User: What surface does this minibinder cover on its target, a bacterial protein N-acetyltransferase of the RimJ/RimL family?

Target: MTRTARLQLRPVASGDAACVFAIYGDPATNTFNPAGPLPDQATADHVLETWLACWRNHGFGPWAVSTNDEPAHVIGFGGLSHYDYGGVNRINLGYRFAVEAWGRGYATEVARAALENAFGALRLDDVYALVRPDHAASIRVLEKVGMRRFGTLDDAPPLAESLVFVAARAAFHPGSTSLRTAS

Starting binder: MTRKERDDAAFDAMAYEAARAMRRNGETVELRITEADGLVYYNYYFRYPGQRRRRRLTIFRDAA

Here is the predicted structure of the unmutated complex.
């Protein structure tokens, strides 16, 4: 388990399926998701199983997120996963929170913790993120944690292409500009 | 070699490797490199195996 200033971050567990559906099935959290909300619990069960498999196969994966004050109450999910970027597998940063948790900077805390874990304990080379071009709040989170614009991906035709952001471990060290102020 | 030159070389190597990886996965891919507005673009026009829908992946760096 990992902690931030306000959050507890634990690997997802098989008991999280209802929370996955409550959050990812909510139309309000899917405004910028072309695929729309998860239609039923069975779909959420499948999503959770892929996250559990990520943990089993790689030793990292999505976290279940709660506040330090209410550690049993999951308010969101986020962290690292594997994702297909145009036929190339990449380490992906994602997060999603229940609506009542929005506007509190929690996505930024999770994203920062994920990057610190990726480049610290996990020694990964790069982390990528996909974001819809009109999702200003999510773009701001990625920028705040030091990710930079890297490209675009046609992942939801006929909609505009998603923006691709990247953080690199090399840029996370002194002498790089991506994850620190340029000197 | 400057930091910029080193970073560009690493970016370019990764960009060419991405096309090779896509082809190893059975994708049909055309890579077109363009430069505009101070950016160098790597544009991958690709199809997944058995799919006729053409998609695009674009990555870019600052020009030299």
């Amino acid at each position: 388990m990992t902690r931030t200033a306000r959050l507890q971050l634990r690997p997802v567990a098989s008991g999280d399926a209802a929370c996955v559906f409550a959050i990812y099935g909510d139309p309000a959290t899917n405004t910028f998701n072309p695929a729309g909300p998860l239609p039923d619990q069975a779909t959420a069960d499948h999503v959770l199983e892929t996250w559990l498999a990520c943990w089993r196969n790689h030793g990292f994966g999505p976290w279940a997120v709660s506040t330090n004050d209410e550690p049993a109450h999951v308010i969101g999910f986020g962290g690292l996963s594997h994702y297909d970027y145009g036929g190339v597998n990449r380490i992906n940063l994602g997060y999603r929170f229940a609506v009542e948790a929005w506007g509190r900077g929690y996505a930024t805390e999770v994203a920062r913790a994920a990057l610190e874990n990726a480049f610290g304990a996990l020694r990964l080379d790069d982390v990528y993120a996909l974001v819809r071009p009109d999702h200003a709040a999510s773009i701001r989170v990625l920028e705040k944690v030091g990710m930079r614009r890297f490209g675009t991906l046609d992942d939801a035709p006929p909609l505009a292409e998603s923006l691709v952001f990247v953080a690199a471990r090399a840029a996370f060290h002194p002498g790089s500009t991506s994850l620190r102020t340029a000197s | 070699m400057t930091r910029k030159e080193r970073d560009d070389a690493a970016f370019d190597a990764m960009a060419y490797e991405a096309a090779r990886a896509m082809r190893r996965n059975g994708e049909t891919v055309e890579l077109r490199i363009t430069e505009a507005d101070g950016l160098v673009y790597y544009n991958y026009y690709f199809r997944y195996p058995g799919q006729r829908r053409r998609r695009r992946l674009t990555i870019f760096r600052d020009a030299a």

Advisor: It covers the target strand around F150 to L153, the loop after it, and a turn around G86. The binder's third strand pairs with that target strand, while its helix reaches F150 and the turn. All structures and binding effects here are computed by a model, with none measured.

User: The first trial changes binder F to D at position 11 and R to K at position 56. What happens?

Advisor: The pair underperforms badly in silico. Helical F11 rests on target F150, and R56 forms a salt bridge with target E161. The variant has no reliable pose, but aspartate plausibly suits an aromatic neighbor poorly.

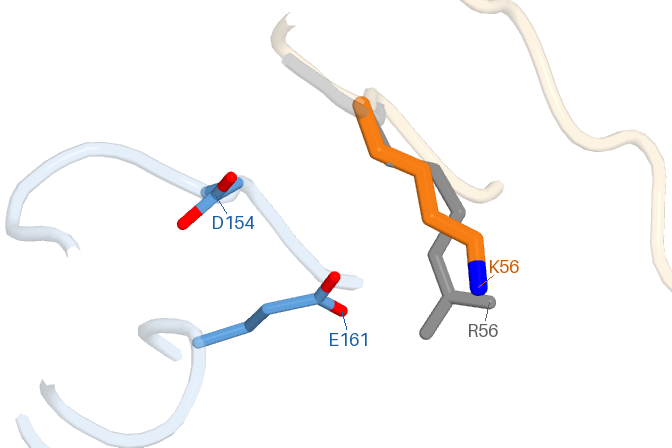
R to K at position 56 near target D154 and E161, with the old side chain gray, the new orange and target residues blue. The close-ups each come from a single predicted structure, whose polar contacts are dashed; only those that persist from model to model count as bonds in the text.

User: And A to E at position 21?

Advisor: It is predicted to impair binding. This helix alanine only grazes target V88. Glutamate adds bulk and charge, but the binder's placement becomes uncertain, leaving the cause open.

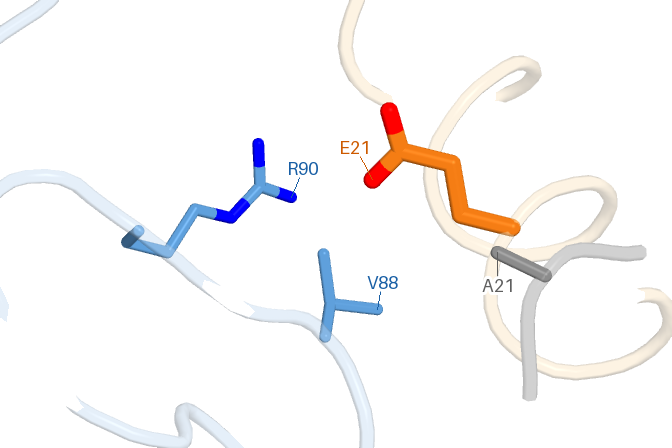
A to E at position 21, with target V88 and R90.

User: What about R to I at position 53?

Advisor: This substitution underperforms in silico. The loop arginine lies against target P157. A shorter, branched side chain may not reach it, though no dependable pose confirms that.

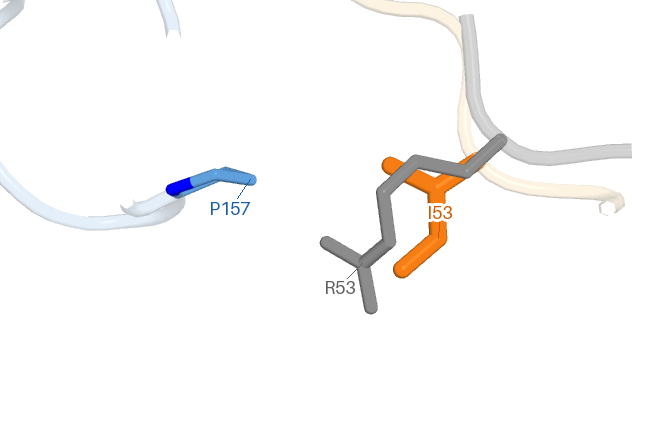
R to I at position 53, with target P157.

User: F to V at position 60?

Advisor: That is predicted to be severely damaging. On the third strand, F60 covers target R149, F150 and G151 and shares a backbone hydrogen bond with F150. The variant cannot be placed reliably; valine is probably too small to replace the ring.

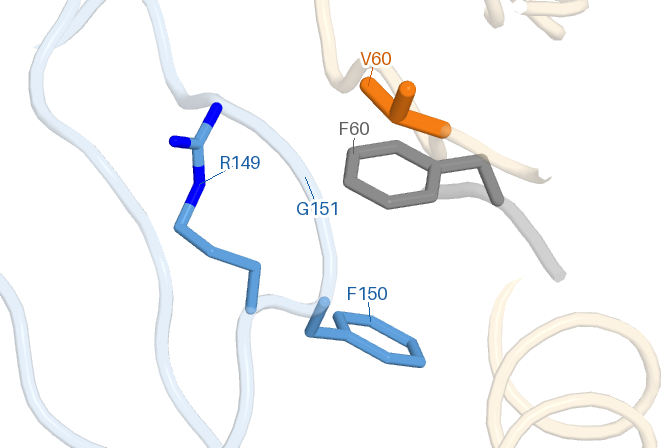
F to V at position 60, with target R149, F150 and G151.

User: Y to S at position 48, with L to S at position 57?

Advisor: Together they are predicted to impair binding. Loop residue Y48 hydrogen-bonds to target D84 and touches G86, while strand residue L57 meets target L153. Small, polar serines would likely sacrifice that packing, though the new arrangement is uncertain.

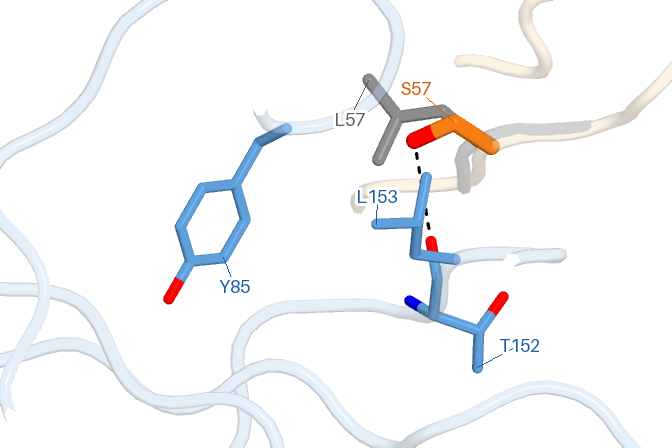
L to S at position 57, with target Y85, T152 and L153.

User: R to F at position 53, plus R to K at position 55?

Advisor: This trial underperforms heavily in silico, yielding no trustworthy pose. Both arginines contact target P157, and R55 also hydrogen-bonds to the target backbone at D154. Lysine keeps the charge but may lack the reach for that bond.

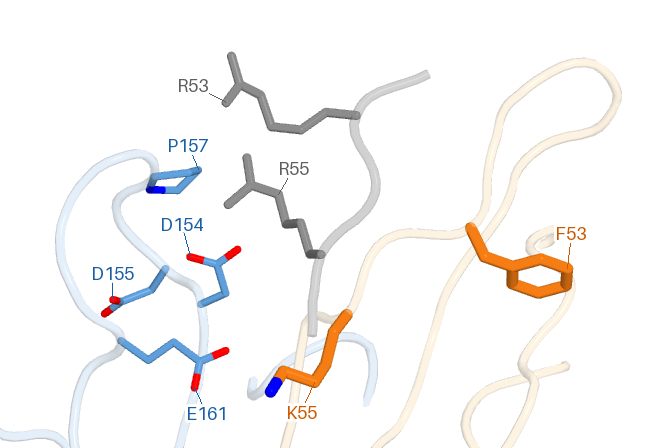
R to F at position 53 and R to K at position 55, with target D154 and P157.

User: What if R to K at position 55 comes with L to H at position 57?

Advisor: Binding is predicted to be greatly impaired. Histidine brings polarity toward target L153, although the new contacts are unresolved. Sharing lysine with the previous trial makes it a suspect without isolating it.

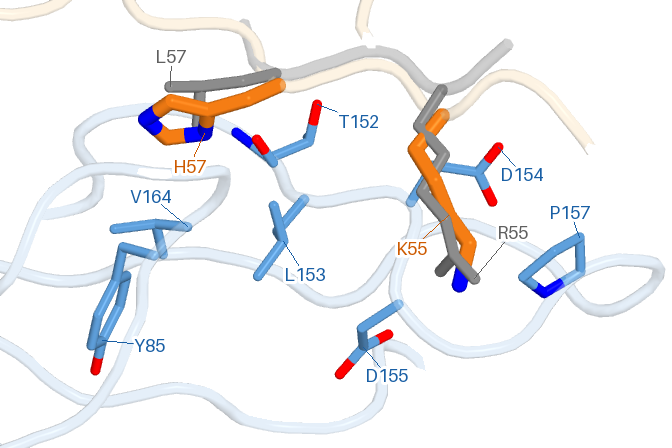
R to K at position 55 and L to H at position 57, with target L153, D154 and P157.

User: M to K at position 22 and R to M at position 55?

Advisor: The combination is predicted to be highly damaging. Helical M22 only brushes target G86 and V88, whereas R55 donates a side-chain hydrogen bond that methionine cannot. That loss may matter, but there is no reliable pose to check.

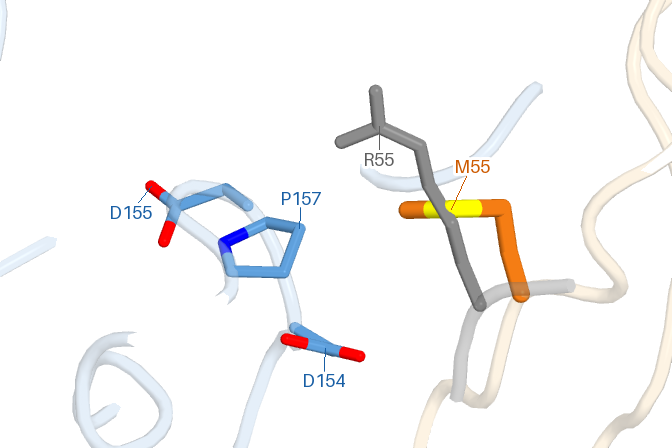
R to M at position 55, with target D154, D155 and P157.

User: M to L at position 14?

Advisor: It outperforms the start in silico and becomes the incumbent. Methionine here on the helix contacts target F150; leucine meets D126 and V166 too, suggesting a snugger fit. The binder shifts, bringing its R3 against target H173 and its D7 against target A171, with a hydrogen bond from D7 to H173. Meanwhile binder F11 leaves F150, and Y48 loses target D84 and G86.

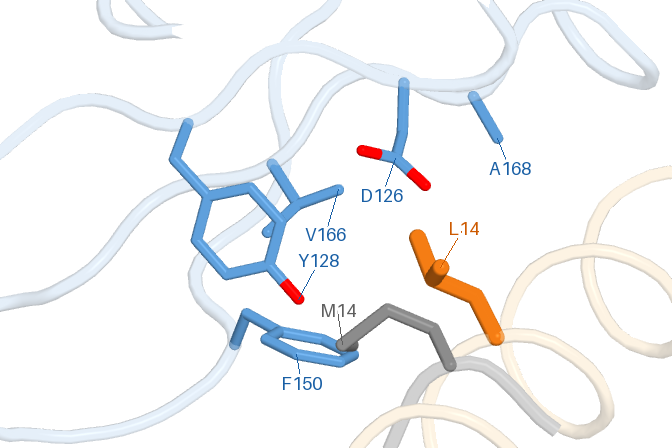
M to L at position 14, the old binder overlaid on the new pose, with target D126, F150 and V166.

User: A to E at position 21, together with E to N at position 27?

Advisor: The pair is predicted to improve binding and is carried forward. E21 keeps alanine's contact with target V88 and adds a hydrogen bond to the N89 backbone. Loop position 27, previously without a steady partner, now grazes target G87. Binder F11 regains F150, Y48 regains its D84 bond and M22 meets G87, while the R3 and D7 contacts disappear. Since E21 alone underperformed earlier, its value may depend on L14 or N27, or N27 may supply the gain.

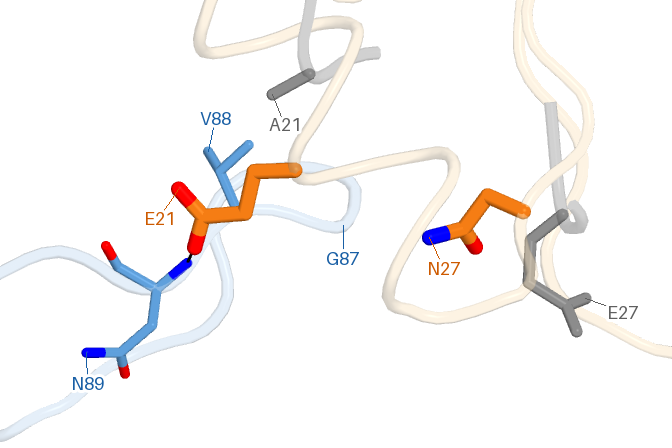
A to E at position 21 and E to N at position 27, the old binder overlaid on the new pose, with target G87, V88 and N89.

User: E to R at position 21 and F to N at position 60?

Advisor: They underperform the incumbent by a wide margin in silico. R21 loses the bond to target N89 and scarcely reaches V88. N60 keeps the backbone pairing but loses the ring's packing, and binder F11 and Y48 slip off target F150 and G86, respectively. As with valine, the missing ring is a likely contributor.

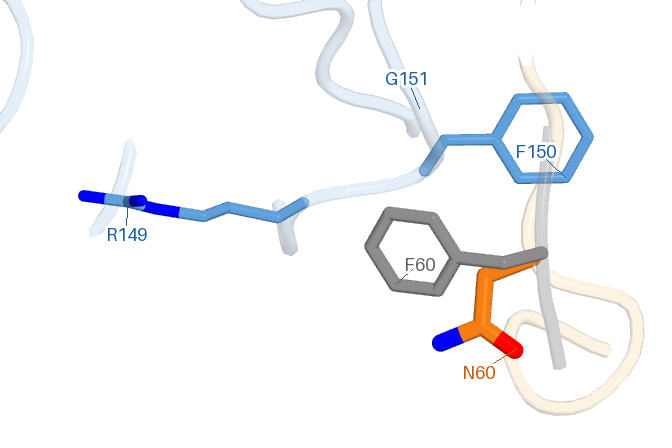
F to N at position 60, with target R149, F150 and G151.

User: I to F at position 59?

Advisor: It is predicted to be tolerated, with essentially no change, so the incumbent stays. Both side chains reach from the third strand to target F150. Phenylalanine also touches target Y128, without evident benefit.

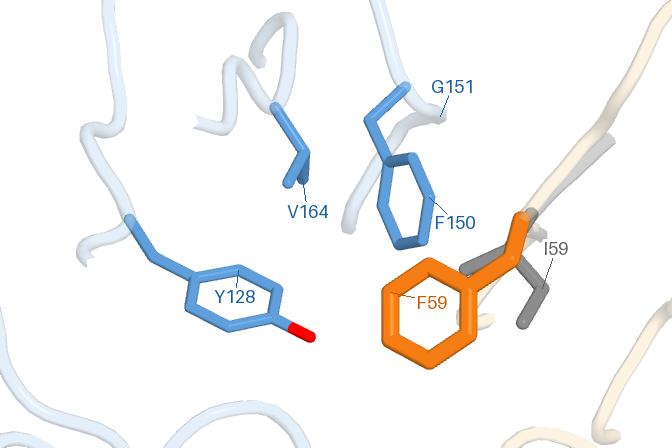
I to F at position 59, with target Y128 and F150.

User: A to I at position 18 and R to K at position 56?

Advisor: This pair is predicted to be advantageous, giving a new incumbent. On the helix, I18 keeps light contact with target V88 and R90 and now brushes F150. K56 retains the backbone bond to target D154 but loses the E161 salt bridge. Binder L14 settles against F150 and N27 bonds to the target G87 backbone, while E21 loses its N89 bond and M22 eases off G87. The larger isoleucine may fill space beneath the helix.

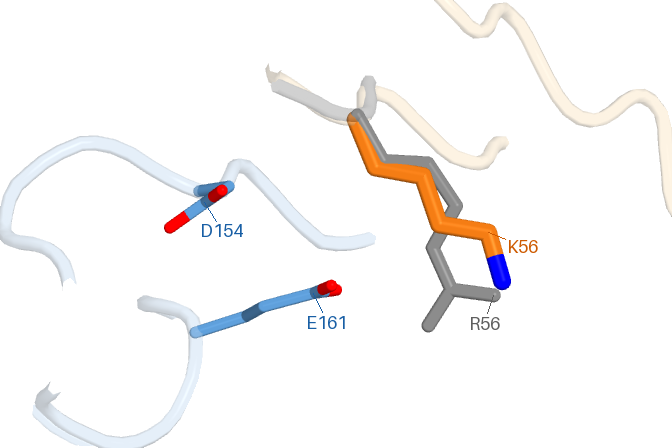
R to K at position 56, with target D154 and E161.

User: F to Y at position 11 and M to G at position 22?

Advisor: These are predicted to impair binding sharply. Y11 stays on target F150 and adds a hydrogen bond to R148, but G22 loses a faint contact with target G86, and binder R55 loses its bond to D154. Glycine may also destabilize the helix, though the two effects cannot be separated.

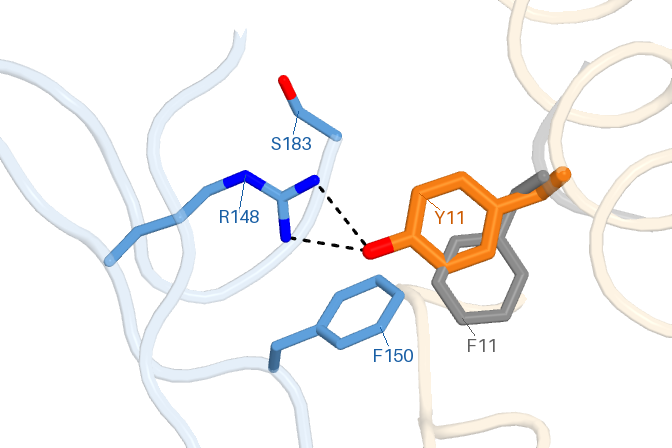
F to Y at position 11, with target R148 and F150.

User: F to W at position 11 and R to F at position 53?

Advisor: The variant underperforms in silico. W11 still lies on target F150, but binder L14 no longer does, and F53 gives up arginine's contact with target P157. Crowding by tryptophan or the detached loop could be responsible.

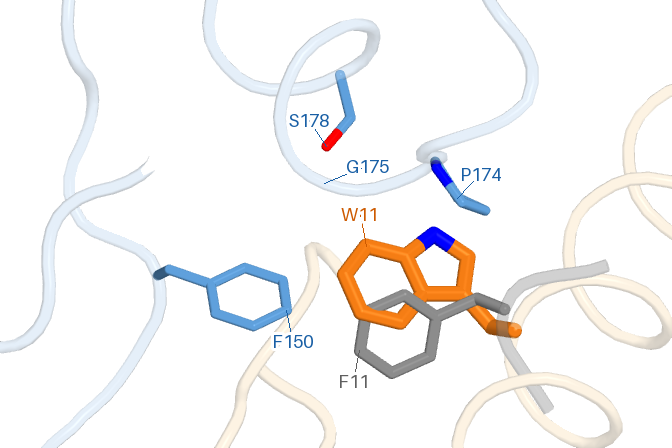
F to W at position 11, the old binder overlaid on the new pose, with target F150 and P174.

User: And K back to R at position 56?

Advisor: The reversal is predicted to be neutral, so K56 stays. Arginine keeps the backbone bond to target D154 and restores the E161 salt bridge, which apparently adds little. This points to I18 as the source of the earlier gain, and suggests D11 was the problem in the first trial.

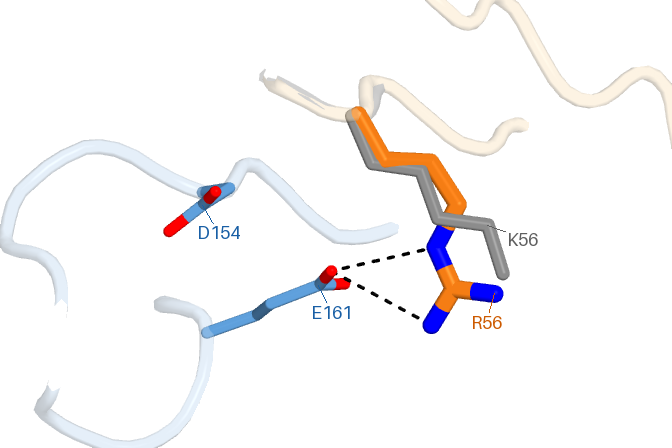
K to R at position 56, with target D154 and E161.

User: Which design ranks highest overall?

Advisor: The incumbent carrying L14, I18, E21, N27 and K56 far outperforms the start in silico. Its interface is confidently modelled and includes a salt bridge from E21 to target R90.

Its sequence: MTRKERDDAAFDALAYEIAREMRRNGNTVELRITEADGLVYYNYYFRYPGQRRRRKLTIFRDAA

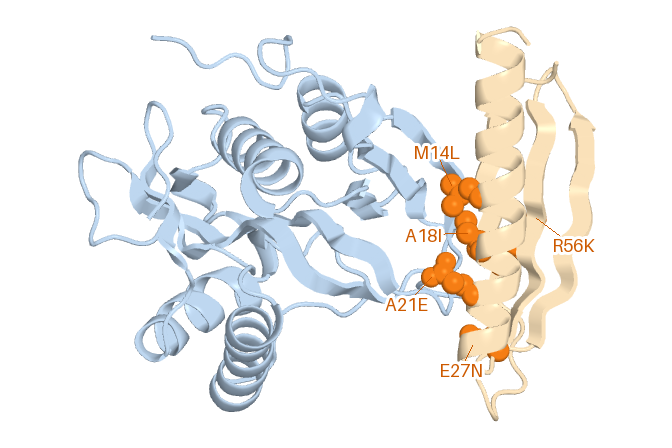
The whole final complex, target pale blue and binder pale orange, with side chains that differ from the start as orange spheres.

User: What does this target want from a binder?

Advisor: The predictions favor hydrophobic side chains around target F150: binder F11, L14, F60, isoleucine or phenylalanine at 59, and I18 at the edge. Binder positions 56, 58 and 60 pair with the target backbone, with lysine or arginine serving equally at 56. Alongside, they favor L57 against target L153, R53 against P157, and R55 bonding to the D154 backbone. Around the target's turn, the preferred design offers polar partners through E21, N25, N27 and Y48, plus packing from F46.

They disfavor trading the ring at 60 for a small side chain, or replacing R53. On the less certain evidence of paired substitutions, they also argue against replacing R55 or F11, polar residues at 57, and glycine or lysine at 22.